Researcher: The target is a bacterial calcineurin-like phosphoesterase domain-containing protein.

Target sequence: MTTLAVIGDIHAQYHRLNSVLHRIDKEDVDGVLLVGDLGSADLSFSSLRTPERDARYLDSIERVLQMVRSLGVPLLWVPGNHDLSDLEGEGNIDFGTAKIEELVVAGIGGAGPNRFGFCYEWGEDDIRARPEPQADVLLCHCPPANTALDLAMGTHHAGSEAIMERARRHRGFLVCGHIHEAAGAVIIGDCLALNAGALGHPFGRNQVGFICRKDGIDIAIHEDLEANTTSRWERRHA

Starting nanobody, numbered sequentially: QVQLVETGGGLVQPGGSLRLSCTASGFTFSEYTMTWYRQAPGKQRELVAVIRRKNGATNYTDSVRGRFTISRDNTKNMVYLQMNSLKPEDTAVYYCNVVGIDSWGQGTQVTVSS

The predicted pose of the binder on its target:
């Protein structure tokens, strides 16, 4: 049995991150996945970069990563659309794969297809052109389009069709964030997809996801620590 | 109230050793993962070592792996950092901490200088 914690859009919300890490420590997880949008708002738009803003942003990234590493377990992450696409650091698996226990995790950072001027945005064809490695978990910042996971403000779907196409071909888990208020899970064919929700503004909450593979069953869990609620989804893997 | 008291720092020559201690109170010590951090002047506090609550598994930042050893004594509510082969770049104030809690002691100064 392998259990991974999933933390959404942190946006340098250190107090919420502390609460979530305290909760994760009690679960004795095998690893942690960060779905992106880790750092401070000093890089809200790529056009506003200065050396001073870059330094504050990079300090915030380092602090977030060190806080999560204090759990003493493997950490894999991707940058979000509010992060630099070329962030350095151990555990960044954008354009790559890595393993936690028996689970292969493949990463897709950034978001699209809408372009708002944030640091890491792409078009659908950029994603379609990327390699599609064999994986048990897709670690994506951007959610698949036209599900409960990408419904923004209750009014429009802000996810990616290219990510949905990958989800339809995937057997296992997809974990995502980006749409802060859309925490929850759905089943897309053989894929159990989870949006972990955000810690960061707007709509940030003390919330966390878990994914677990046990006895041929894939399990996704979302916990809202403020409402004291737990939601659970299952899909037979084998 | 979480209280963390670090001791054992001092001045040591390069290649020397020190053993840091941290006394913890205000929580059930054995149920929490414990850490050591350090902060050099003008720098951000950085994680050094972790000892997990359940199985006592340890992890270290690359710059100290093989030289530092974290340990704990749950009967005494203490966590330790044995520091061997000390280098000038290890000079910092050292802090212990509890995962997920933003409460810090005063730390203990380690100075590695010839």
């Amino acid at each position: 049995m392998t259990t991974l914690a999933v933390i959404g859009d942190i946006h340098a919300q250190y107090h919420r991150l502390n609460s979530v890490l305290h909760r994760i420590d009690k679960e004795d997880v095998d690893g942690v996945l960060l779905v992106g949008d880790l750092g401070s708002a000093d890089l809200s738009f790529s056009s506003l970069r200065t050396p001073e803003r870059d330094a504050r942003y990079l300090d915030s990234i380092e602090r977030v990563l060190q806080m999560v590493r204090s759990l003493g377990v493997p950490l894999l992450w991707v940058p979000g659309n509010h992060d630099l696409s070329d962030l350095e650091g151990e555990g960044n698996i954008d354009f790559g794969t890595a393993k936690i226990e028996e689970l292969v995790v493949a990463g897709i950072g950034g978001a699209g297809p809408n372009r708002f001027g944030f640091c890491y945005e792409w078009g659908e064809d950029d994603i379609r052109a990327r390699p599609e490695p064999q994986a048990d978990v897709l670690l994506c910042h951007c959610p698949p389009a036209n599900t409960a996971l990408d419904l923004a403000m209750g009014t429009h779907h802000a996810g990616s069709e290219a990510i949905m196409e990958r989800a339809r071909r995937h057997r296992g888990f997809l974990v995502c964030g980006h749409i802060h208020e859309a925490a929850g899970a759905v089943i897309i064919g053989d894929c159990l997809a989870l949006n972990a929700g955000a810690l960061g503004h707007p709509f940030g909450r003390n919330q966390v996801g878990f994914i677990c593979r046990k006895d041929g069953i894939d399990i996704a869990i979302h916990e809202d620590l403020e409402a004291n609620t737990t939601s659970r989804w299952e899909r037979r893997h084998a | 109230q979480v209280q963390l008291v670090e001791t054992g720092g001092g001045l040591v020559q390069p290649g020397g050793s020190l053993r840091l201690s941290c006394t913890a109170s205000g929580f059930t010590f054995s149920e929490y993962t414990m850490t050591w951090y350090r902060q050099a002047p003008g720098k951000q506090r950085e994680l050094v070592a972790v000892i997990r609550r359940k199985n006592g598994a340890t992890n270290y930042t690359d710059s100290v792996r093989g030289r530092f050893t974290i340990s704990r004594d749950n009967t005494k509510n203490m966590v330790y950092l044995q520091m061997n082969s000390l280098k000038p770049e290890d000079t910092a104030v050292y802090y212990c901490n509890v995962v997920g809690i933003d409460s810090w002691g005063q730390g203990t100064q380690v100075t590695v200088s010839s």

Modeller: All structures and binding effects here are computed, not measured.

Researcher: What happens with R52G in CDR2 and G100A in CDR3?

Modeller: R52 hydrogen-bonds to the target's V29 backbone and rests against its V73; G100 grazes target N18, L21 and H22. The mutant is a large predicted loss, with no reliable binding arrangement. Removing arginine's contacts or crowding the glycine site could be responsible.

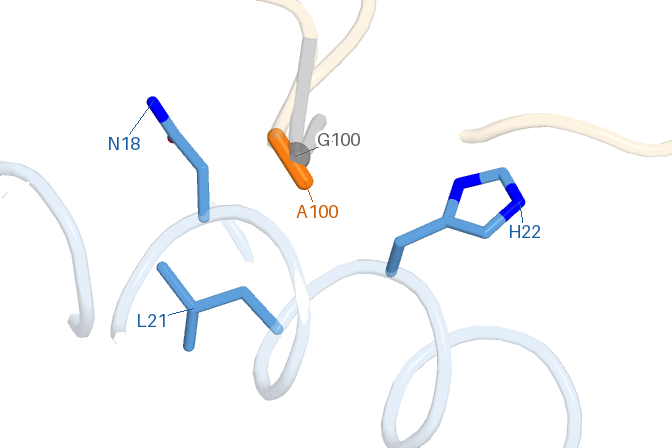
G100A overlaid on the earlier pose near target N18, L21 and H22, with old side chains gray, new ones orange and target residues blue. These views use one predicted model apiece and draw its polar contacts as dashes; some don't hold up in repeat predictions, and the text doesn't count them.

Researcher: And Y32R, T33S and T35M, all in CDR1?

Modeller: Y32 lies against target H22 and K26, T33 hydrogen-bonds to target D25 through backbone and side chain, and T35 touches target S70. Together the substitutions are predicted to diminish binding sharply. No dependable pose emerges, and their effects cannot be separated.

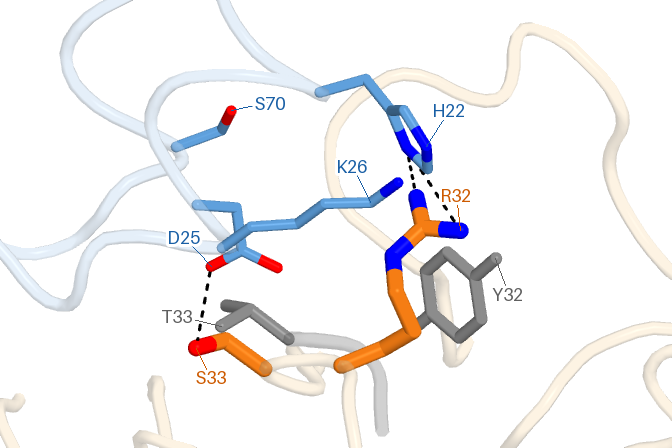
Y32R and T33S with target H22, D25, K26 and S70.

Researcher: Suppose Y32R comes with N59A in CDR2 instead.

Modeller: Y32 has those same contacts, and N59 only brushes target G72. This is a predicted gain and becomes the running best. R32 packs against and hydrogen-bonds to target H22 and forms a salt bridge with target D25, although binder E31 loses its bridge to target K26. A59 remains peripheral, so charge pairing by R32 is the likelier explanation, though it is not isolated here.

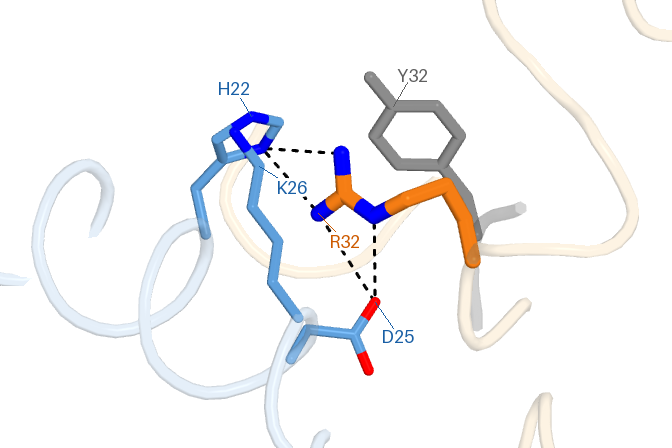
Y32R with target H22, D25 and K26.

Researcher: What about G100D alone?

Modeller: The glycine sits beside the target helix carrying N18, L21 and H22, hardly touching it. Aspartate is predicted to be severely damaging. It hydrogen-bonds to target H22, but binder R32 stops packing there, and binder D62 approaches the like-charged target E90. The site may have little room for a side chain.

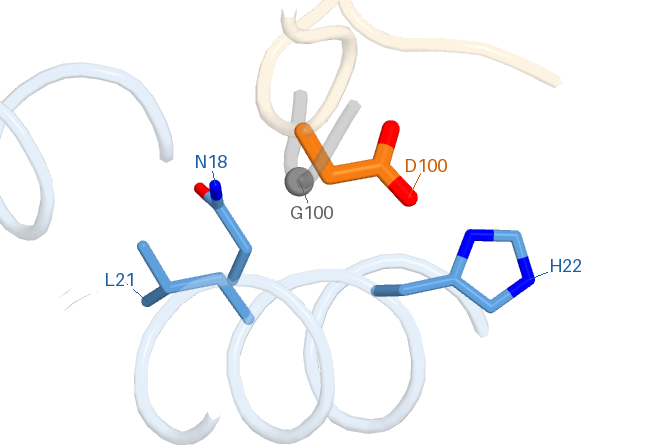
G100D with target N18, L21 and H22.

Researcher: How do V50R and R53Y in CDR2 fare with G100S?

Modeller: V50 sits against target S70 and G72. R53 hydrogen-bonds to the backbone of target D25 and K26 and pairs with target D28, while G100 skims the helix. The mutant is a far poorer predicted binder, without a credible pose. Crowding at binder position 50 or 100 is plausible, but no single substitution can be blamed.

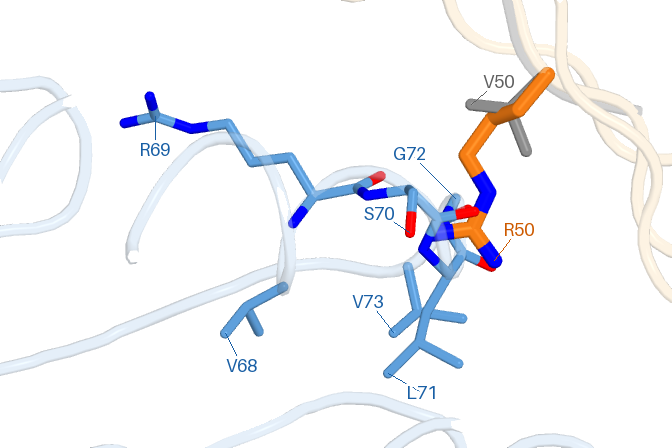
V50R overlaid on the earlier pose, with target V68 through V73.

Researcher: And V50L by itself?

Modeller: Valine meets target S70 and G72, where a helix gives way to a loop. Leucine brings a predicted loss. It keeps both contacts, but binder L47 leaves target R69 and binder R52 leaves target V73. The longer side chain probably holds its neighbours away from the surface.

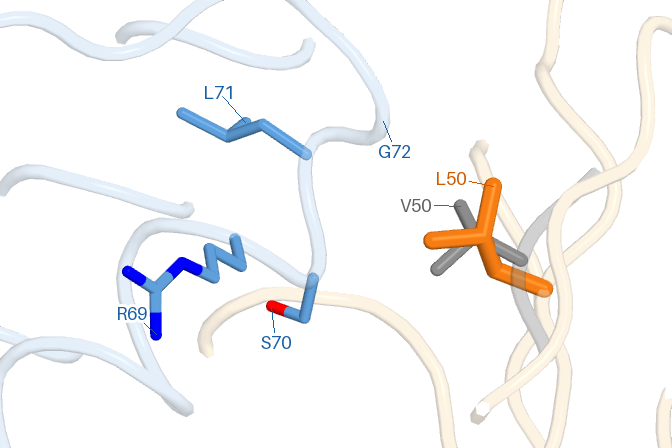
V50L with target R69, S70, L71 and G72.

Researcher: What does S30G in CDR1 do alongside the reversal R32Y?

Modeller: S30 has no persistent contact; R32 engages target H22 and D25. The pair is predicted to diminish binding. Tyrosine still leans on H22 but lacks the hydrogen bond and salt bridge. New contacts with H22 from binder V99 and I101 apparently do not compensate, though added flexibility from G30 could also matter.

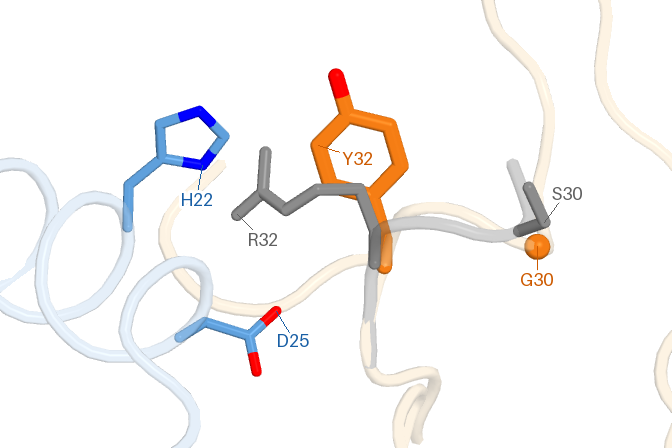
R32Y and S30G with target H22 and D25.

Researcher: How about I101D in CDR3?

Modeller: I101 makes only glancing contact with target N18 and H22. The substitution is predicted to boost binding, so it joins the running best. D101 itself scarcely reaches N18, but its binder neighbour D102 gains a hydrogen bond there. A polar residue may suit this edge better than a poorly buried hydrophobic one.

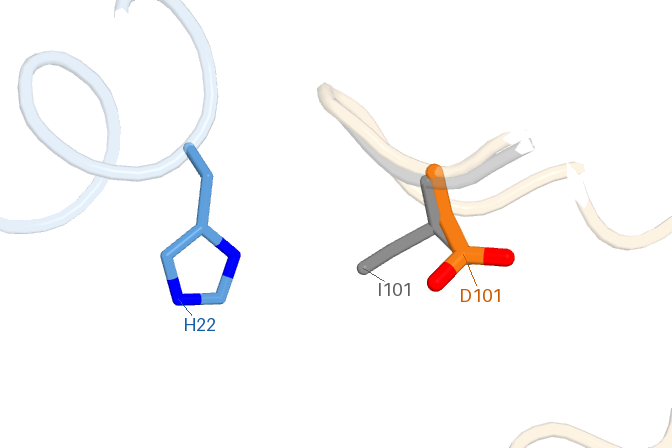
I101D with target H22.

Researcher: What follows from R53H?

Modeller: R53 now hydrogen-bonds to the backbone of target D25, K26 and E27 and forms a salt bridge with target D28. Histidine is predicted to be tolerated, with essentially no change, and is not carried forward. It retains only the D25 backbone bond, while binder L47 gains packing on target Q66. Arginine's extra contacts may add little overall.

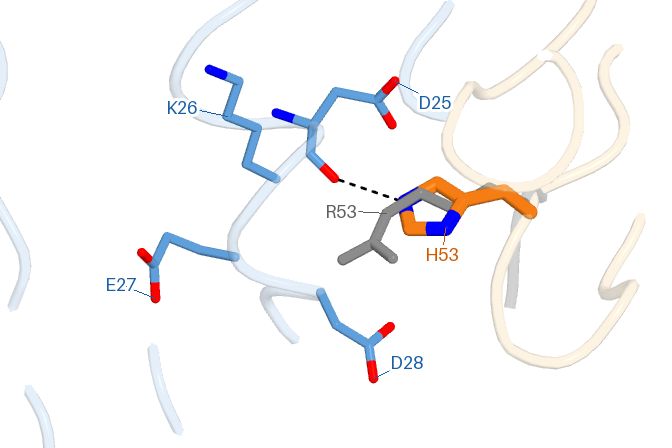
R53H with target D25, K26, E27 and D28.

Researcher: And flipping the charge with R32D?

Modeller: R32 holds target H22 and D25. This mutant is a poorer predicted binder. D32 finds a salt bridge with target K26, but gives up H22 and puts negative charge beside D25. Together with the tyrosine result, that suggests a long, positive side chain fits best.

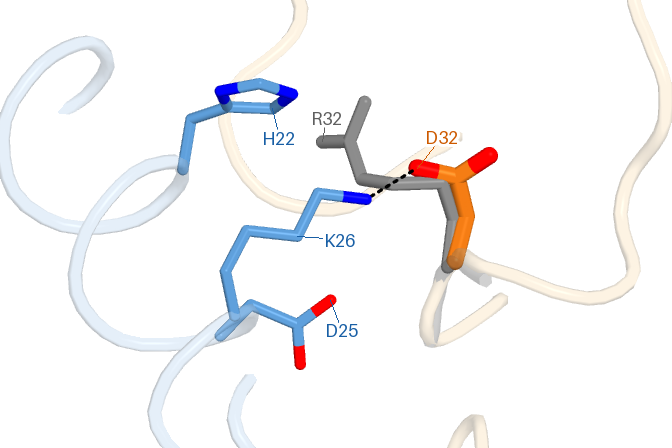
R32D with target H22, D25 and K26.

Researcher: What about T33Y with R52T?

Modeller: T33 hydrogen-bonds to target D25, and R52 lies along target G72 and V73. The result is a large predicted loss, with no trustworthy pose. Tyrosine may be too bulky, or threonine too short to reach the target loop.

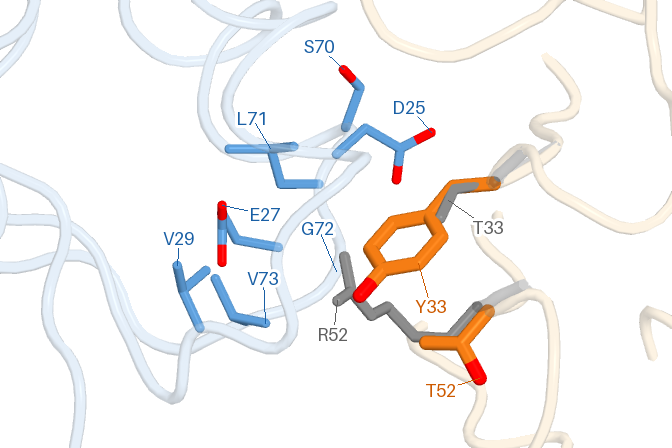
T33Y and R52T overlaid on the earlier pose, with target D25, E27, V29 and S70 through V73.

Researcher: Suppose R53H is combined with K54I and N55R in CDR2.

Modeller: R53 binds the target backbone from D25 to E27, both R53 and K54 pair with target D28, and N55 makes no lasting contact. The combination is predicted to be advantageous and becomes the running best. H53 keeps the D25 backbone bond, I54 packs against D28, and R55 takes over the salt bridge. Since R53H alone is neutral, the benefit probably involves the other substitutions, which supply both packing and charge pairing.

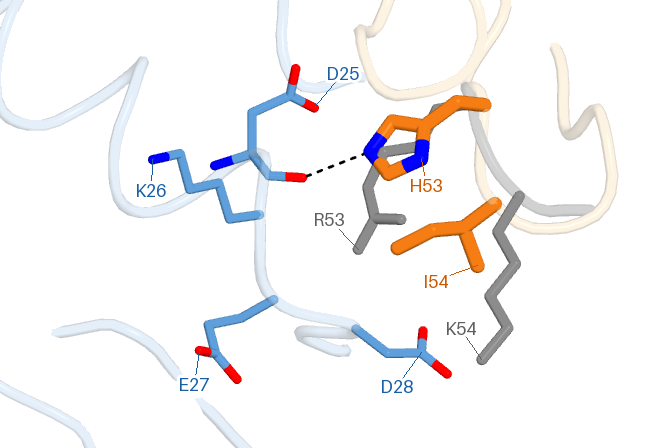
R53H and K54I with target D25, K26, E27 and D28.

Researcher: What if H53R accompanies V99L in CDR3?

Modeller: H53 bonds to the target's D25 backbone, and V99 nestles among target L21, D25, S70 and L71. A large loss is predicted. R53 contacts target D25 and K26, but L99 loses target L21, and binder R32 loses its D25 salt bridge. Leucine may fit poorly between the helices, though returning arginine near R55 could also contribute.

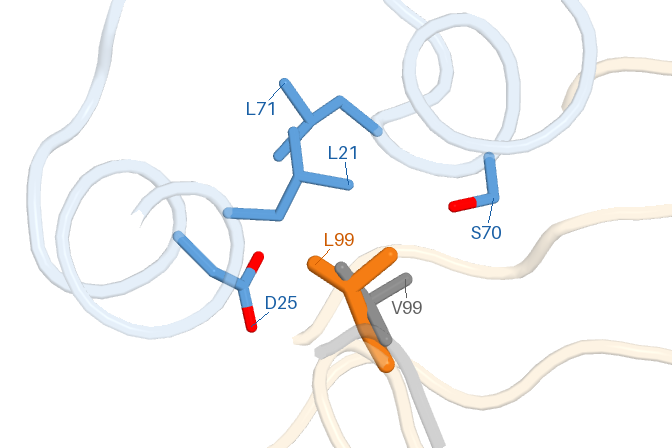
V99L with target L21, D25, S70 and L71.

Researcher: And R52S, R55V and V99P?

Modeller: R52 touches target V73, R55 pairs with target D28, and V99 sits between the target helices. These substitutions are predicted to be highly damaging, leaving no convincing pose. Lost reach, lost charge or proline's backbone constraint could each explain it.

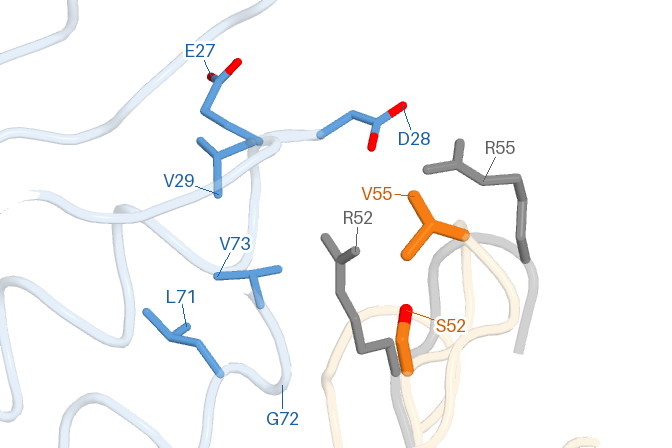
R52S and R55V overlaid on the earlier pose, with target E27, D28, V29, L71, G72 and V73.

Researcher: Which design is best overall?

Modeller: The one carrying Y32R, R53H, K54I, N55R, N59A and I101D. It is a far better predicted binder than the start, with a confidently modelled interface.

Final sequence: QVQLVETGGGLVQPGGSLRLSCTASGFTFSERTMTWYRQAPGKQRELVAVIRHIRGATAYTDSVRGRFTISRDNTKNMVYLQMNSLKPEDTAVYYCNVVGDDSWGQGTQVTVSS

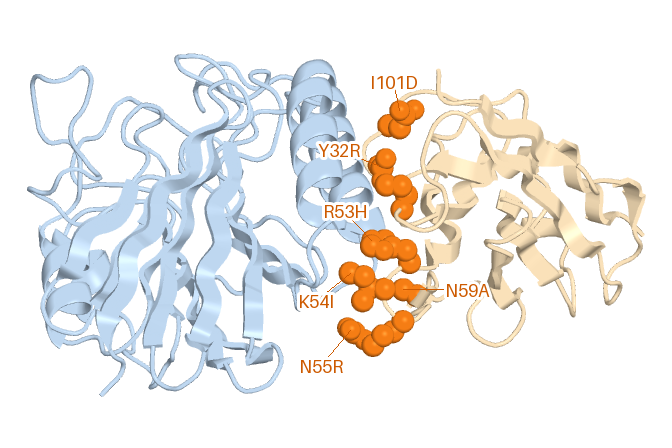
The final complex, with the target pale blue, the binder pale orange and changed side chains as orange spheres.

Researcher: What does this target want from a binder?

Modeller: The predictions favor arginine at binder position 32 against target H22 and D25, with T33 also bonding to D25. They favor H53 on the D25 backbone, and I54 with a positive R55 at target D28. Compact valines suit binder positions 50 and 99, while binder T35 and framework Y37, R45 and L47 line the target helix from Q66 to S70. Aspartate suits binder position 101.

They disfavor negative charge at binder position 32 and added bulk at 50 or 100. Replacing binder T33, R52 or V99 also looks risky, though that evidence comes only from combined substitutions.